# Side-chain requirements of a minibinder against PhoB

The binder covered a surface of the bacterial phosphate regulon transcriptional regulatory protein PhoB that was built from a helix bearing aromatic and aliphatic side chains, the end of a second helix, a strand, and loops rich in charged residues.

Target sequence: MDLTPREFDLLYYFARHPGEVFSRLELLDRVWGYQHDGYEHTVNTHINRLRTKIERDPAEPDIILTVWGKGYKFAVERKEAQP

Starting minibinder, 67 residues: SPEAFIALLRRLVELAKGSKDKSESLARVAVHLMEAFEEDVEKGDMSEEEKEKLYKQFREIRKALNQ

The predicted pose of the binder on its target:
């Protein structure tokens, strides 16, 4: 399988909460369930690994979005408008 | 919410169909997500009616991934 258990847990947590913004601390608490040494680095590393595995272009993500100054979220929907 | 989860799965199907080199990886991810959600649903208190609606949509998604 291409995802490690922790990568999958992180992805699944986001999938259950689309559009909701989570800070790195929240993600550590909710997904890793304990305190950190270098926890921002751990979350960033896993986000990068997920993007590499599921985004068409990790440099321009469509699924796992950065919300500057706040954290990360799953995109709810691309704008799809009816004509 | 189950609707939001299904929307994510549908996006994964679209990405899998649009990506030549990540198609199989994304399909496996979608299947694992559905399996984990089914386990959570079976442990939870979702009604049988709601489960049937959800599982119908999961079958459609699995079918789309096998296309």
């Amino acid at each position: 399988m291409d995802l490690t258990p922790r990568e999958f847990d992180l992805l699944y947590y986001f999938a259950r909460h689309p559009g909701e913004v989570f800070s790195r601390l929240e993600l550590l608490d909710r997904v890793w369930g304990y305190q950190h040494d270098g926890y921002e680095h751990t979350v960033n590393t896993h986000i990068n690994r997920l993007r590499t595995k599921i985004e068409r272009d990790p440099a321009e993500p469509d699924i796992i979005l950065t919300v500057w100054g706040k954290g990360y979220k799953f995109a709810v929907e691309r704008k799809e408008a009816q004509p | 919410s189950p609707e939001a989860f299904i929307a994510l799965l549908r996006r994964l199907v679209e990405l899998a169909k649009g990506s030549k080199d990540k198609s199989e990886s994304l399909a496996r991810v979608a299947v694992h997500l559905m399996e984990a959600f089914e386990e959570d649903v079976e442990k939870g208190d979702m009604s049988e009616e709601e489960k049937e609606k959800l599982y119908k949509q999961f079958r459609e998604i699995r079918k789309a991934l096998n296309q």

Binder helix 1 ran from the target's Pro18 past Ile63 to Arg56, and helix 2 returned from Ile54 across Leu3 and Phe8 to Tyr12 and Arg16. Each trial made substitutions in the current lead, the best design up to that point, and they were carried forward only if the variant replaced it. All structures and outcomes described here were computed from models of the interface, and none was measured.

## The aromatic face and its flanks

The first trial, F5Y+F37W, altered two binder phenylalanines: Phe5 lay against the target's Tyr12 and Ala15, and Phe37 against Tyr12 and Arg16. The variant came out behind the starting design in the prediction. It could not be placed reliably on the target; the added hydroxyl or the larger ring may have fitted poorly around Tyr12.

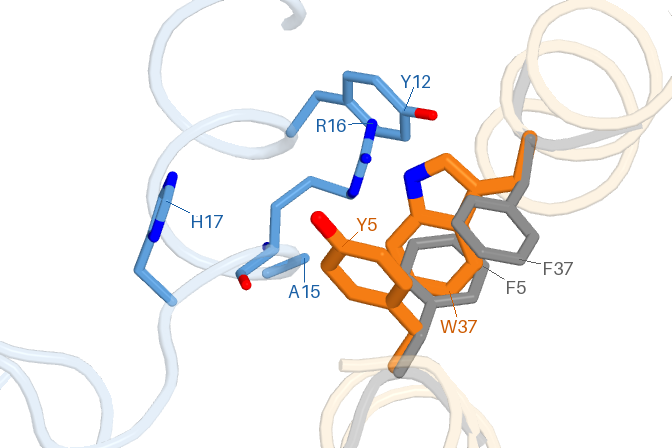
F5Y+F37W is overlaid on the starting pose near target Tyr12, Ala15 and Arg16, with old side chains gray, new ones orange and target residues blue. Only one of the repeated predictions is pictured each time, with dashes for its possible hydrogen bonds; the description keeps to bonds found in a majority of the models.

H32G removed a helix 2 imidazole that rested on the target's Met1 and Phe8. This design came out ahead in the prediction and became the current lead. Gly32 only grazed Phe8, and binder Phe37 lost its packing against Tyr12. These contacts did not explain the gain, although histidine may have been a poor match for the site.

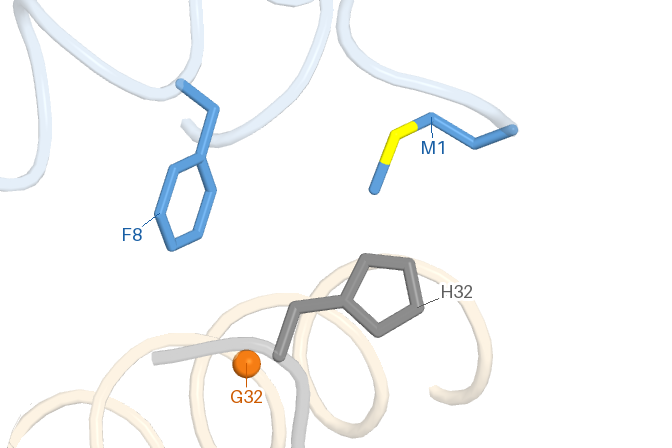
H32G is shown beside target Met1 and Phe8.

G32S+D40T changed that glycine, near target Phe8, together with binder Asp40, which hydrogen-bonded to the target's Tyr12 and formed a salt bridge with Arg16. The prediction put the pair far behind, with no dependable binding geometry. Loss of the carboxylate was a plausible cause, but the serine's contribution could not be separated.

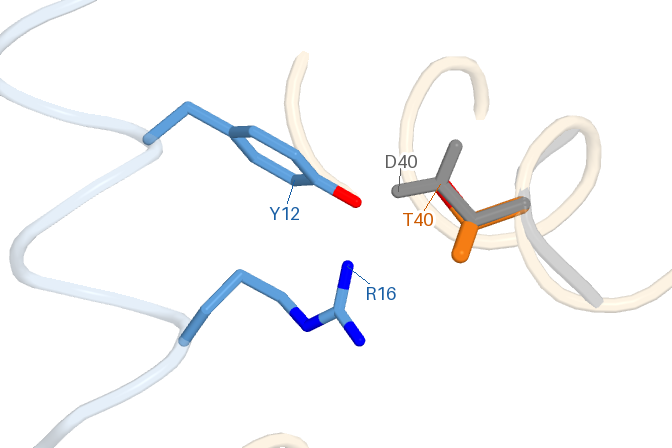
D40T is superimposed on the lead's pose beside target Tyr12 and Arg16.

In L8K+K22R+L26F, the binder gave up Leu8, which touched target Ala15 and Phe74; Lys22, which bonded to the backbone of Thr52 and Glu55; and Leu26, which met Ile54. The variant came out far behind in the prediction. Its placement was uncertain, perhaps because a charge had entered a nonpolar patch or a ring had crowded Ile54.

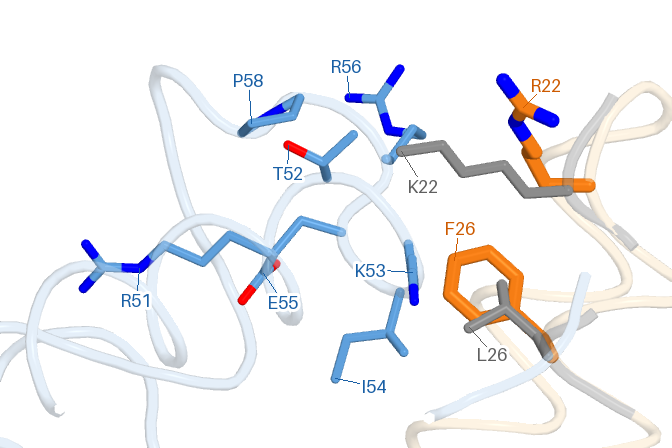
K22R and L26F are overlaid on the lead's pose along target Thr52 to Arg56.

F37E put a carboxylate in place of binder Phe37, whose ring leaned on target Arg16 and whose backbone bonded to Tyr12. In the prediction it fell behind the current lead. No trustworthy arrangement emerged, suggesting that an opposite charge near the arginine could not replace a broad nonpolar contact.

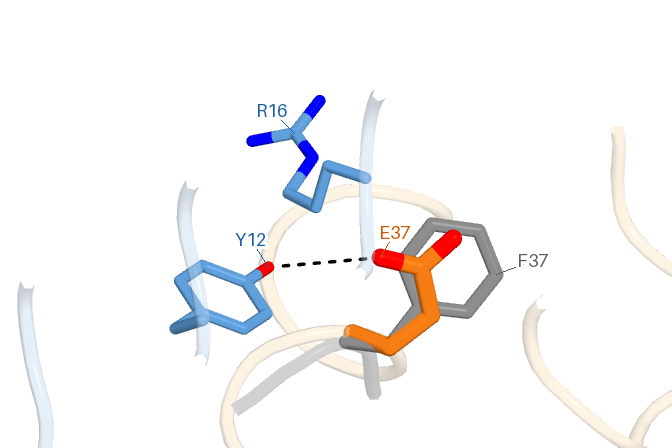
F37E is shown with target Tyr12 and Arg16.

## The Asp62 loop and the Tyr12 patch

R11K exchanged a helix 1 arginine that donated a hydrogen bond to the backbone of target Asp62. The substitution came out behind in the prediction. Lys11 touched Asp62 without making that bond, so the longer guanidinium-bearing side chain may have suited this loop better.

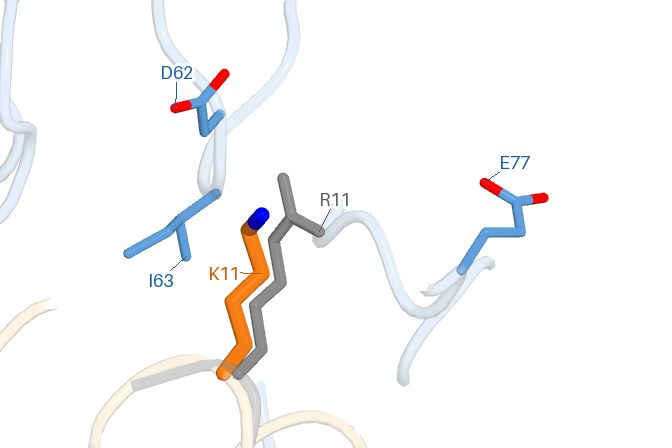
R11K is shown near target Asp62, Ile63 and Glu77.

L12V+A36Y+D40W involved both binder helices. Leu12 had brushed target Ile63, Ala36 had nestled against Phe8 and Tyr12, and Asp40 had engaged Tyr12 and Arg16. The combination finished far behind in the prediction and lacked a credible pose. Two large rings probably overfilled the space around Tyr12, while also removing the salt bridge.

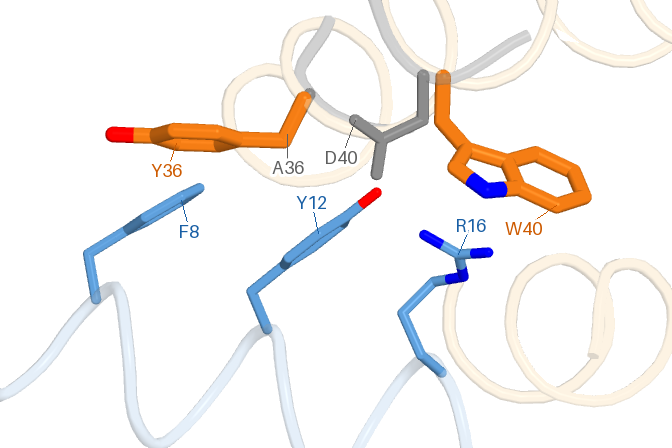
A36Y and D40W are laid onto the lead's pose near target Phe8, Tyr12 and Arg16.

R11K+G18E again replaced the arginine bonded to target Asp62, along with binder Gly18, which had no stable contact in the current lead. The prediction placed this variant behind. Lys11 bonded to the backbone of target Asp62 and Glu77, and Glu18 formed salt bridges with Arg56 and Arg78. Among other shifts, binder Phe5 lost contact with target Arg16 and binder Lys22 its bond to Glu55, which may have offset the additions.

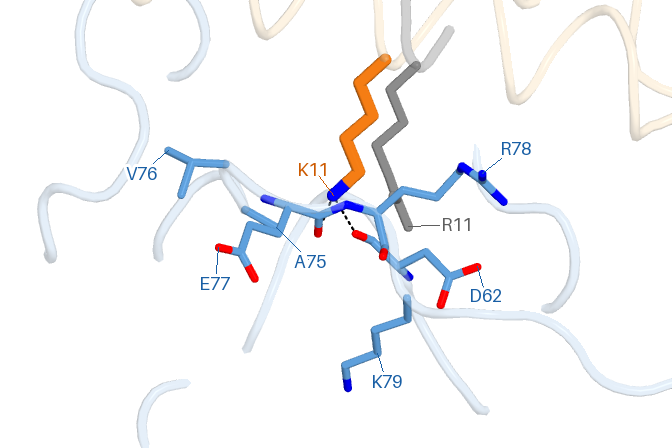
R11K is shown with target Asp62 and the stretch from Ala75 to Lys79.

F5W enlarged the binder ring lying against target Tyr12, Ala15 and Arg16. It came out far behind in the prediction. The model gave no reliable placement, consistent with an indole being too bulky for this site.

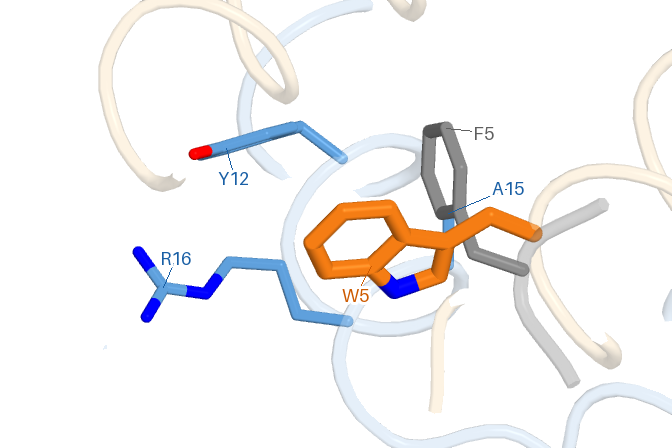
F5W is shown beside target Tyr12, Ala15 and Arg16.

L33I moved the branch point of a helix 2 side chain that contacted target Phe8, Tyr12 and Ala15. The isomer ended behind in the prediction. Ile33 traded Phe8 for Leu11, binder Phe5 parted from Tyr12 and Arg16, and binder Phe37 also left Arg16. Branching nearer the backbone apparently disturbed the neighbouring packing.

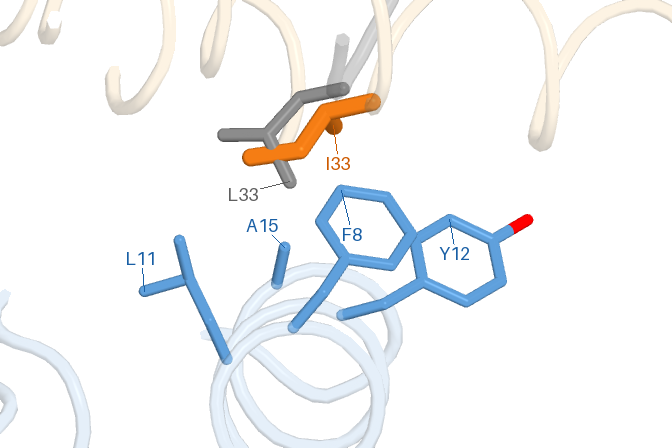
L33I is shown among target Phe8, Leu11, Tyr12 and Ala15.

F5W+A36K combined replacement of Phe5, beside target Tyr12, Ala15 and Arg16, with replacement of the alanine facing Phe8 and Tyr12. This pair came out behind the current lead in the prediction, though by less than F5W alone. With the pose unresolved, contacts could not explain why lysine softened the loss.

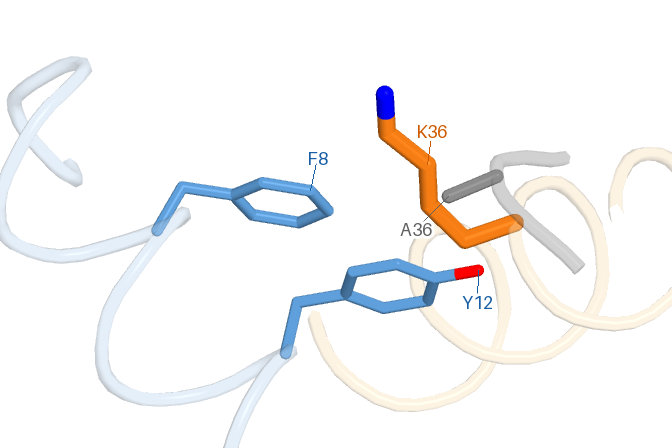
A36K is shown next to target Phe8 and Tyr12.

F5D+F37I removed both binder rings that flanked target Tyr12 and Arg16. The prediction left the variant far behind, without a convincing docked structure. Aspartate would be costly to bury near target Ala15, and isoleucine might not cover Arg16 as a flat ring did.

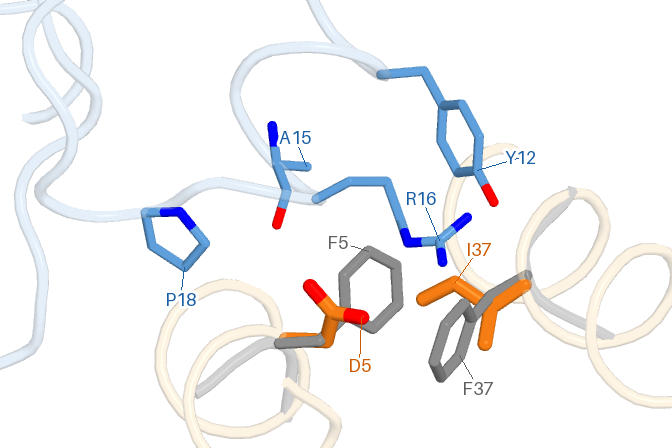
F5D+F37I is superimposed on the lead's pose near target Tyr12, Ala15, Arg16 and Pro18.

## The Arg56 and Arg16 edges

L15I+G18E+K22R altered the region where the binder's helices joined. Leu15 had touched target Ile63, Gly18 had lacked a steady partner, and Lys22 had bonded to the backbone of Thr52 and Glu55. The variant came out far ahead in the prediction and became the current lead.

Ile15 now lay against target Arg56, Glu18 paired with its charge, and Arg22 bonded to the backbone of Lys53 and Glu55. Binder Leu8 and Arg11 took over contact with Ile63. Combined nonpolar and ionic engagement of Arg56 probably helped, but no single substitution could be credited; G18E and K22R had each appeared earlier in a losing combination.

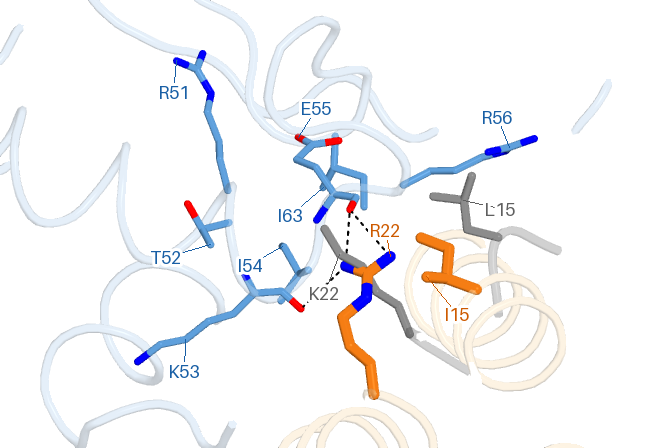
K22R and L15I are shown with target Thr52 to Arg56 and Ile63.

At the opposite edge, D40F replaced the binder carboxylate that linked target Tyr12 and Arg16. On its own, it put the design far behind in the prediction. No pose could be assigned with confidence, supporting the inference that a ring could not compensate for the lost hydrogen bond and salt bridge.

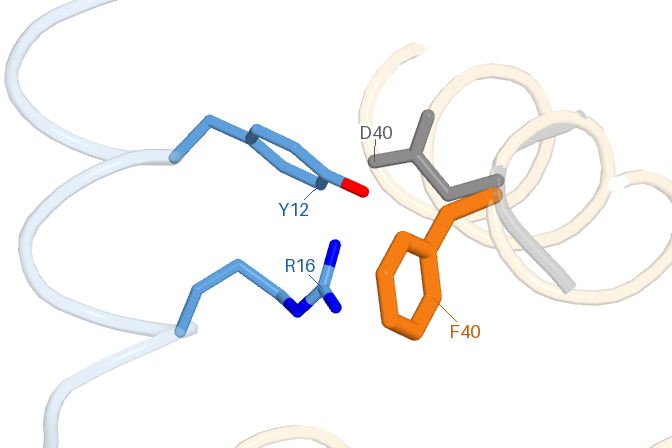
D40F is overlaid on the lead's pose beside target Tyr12 and Arg16.

## Ile54 and the target's amino terminus

L26N+R28N introduced amides at binder Leu26, which rested on target Ile54, and Arg28, which formed a salt bridge with Asp2. The design came out far behind in the prediction. Asn26 still touched Ile54 and bonded to its backbone, while Asn28 hydrogen-bonded to Asp2. These neutral bonds seemed a poor exchange for hydrophobic burial and a charge pair.

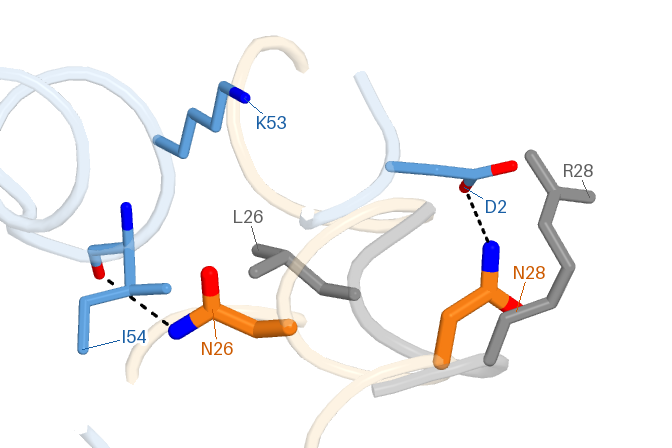
L26N+R28N is shown near target Asp2, Lys53 and Ile54.

V29T+G32R changed the binder valine touching target Leu3 and the glycine skimming Phe8. The prediction put this variant ahead, making it the current lead. Thr29 kept the Leu3 contact, while Arg32 lay along Phe8 and bonded to the Leu3 backbone. Binder Leu12 and Ser25 also gained contacts with target Ile54 and Asp2, respectively. Arginine's flexible stem and polar tip may have offered a fit that histidine lacked, although its effect was not isolated.

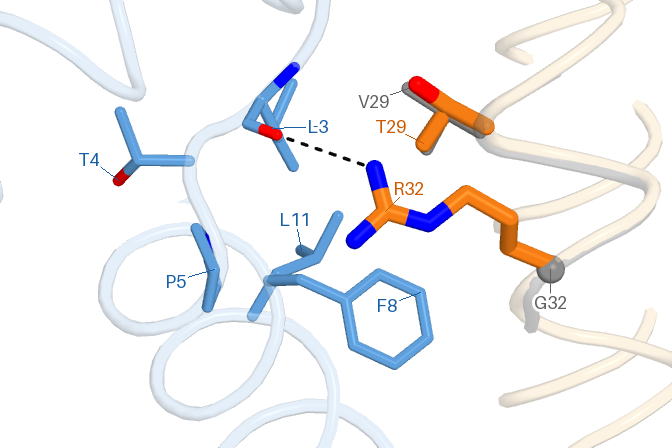
V29T+G32R is shown with target Leu3, Thr4, Pro5, Phe8 and Leu11.

## The interface as a whole

The best design carried L15I+G18E+K22R+V29T+H32R relative to the start. It came out far ahead of the starting design in the prediction, and its interface was modelled with confidence.

Final sequence: SPEAFIALLRRLVEIAKESKDRSESLARTAVRLMEAFEEDVEKGDMSEEEKEKLYKQFREIRKALNQ

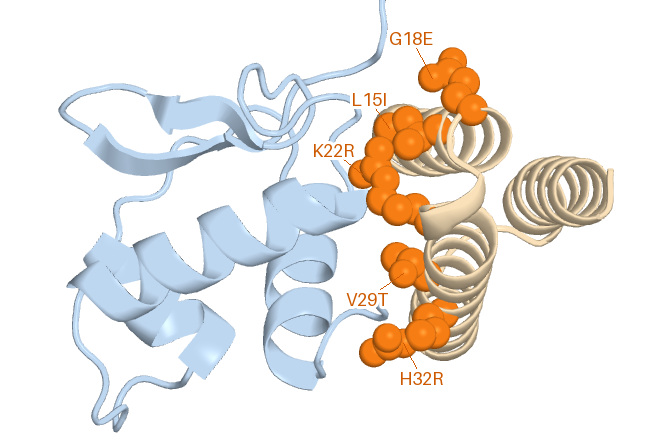
The final complex is shown with the target pale blue, the binder pale orange and side chains that differ from the start as orange spheres.

Around the target's Phe8, Tyr12 and Ala15, the predictions favored a closely fitted nonpolar set of binder residues: Phe5, Leu33, Ala36 and Phe37, bordered by an Asp40 carboxylate reaching Tyr12 and Arg16. Binder Leu8 and Leu26 extended this surface to target Phe74, Ile63 and Ile54. Larger rings, altered branching, added polarity and loss of Asp40 were the changes to avoid, although several were tested only in combination.

At the edges, the predictions favored long charged side chains. Binder Arg11 and Arg28 met target Asp62 and Asp2, binder Arg22 and Arg32 reached the target backbone, and binder Glu14 and Glu18 joined Ile15 around target Arg56. New polar contacts were not sufficient by themselves, and accompanied better predicted binding only when the central nonpolar residues were retained.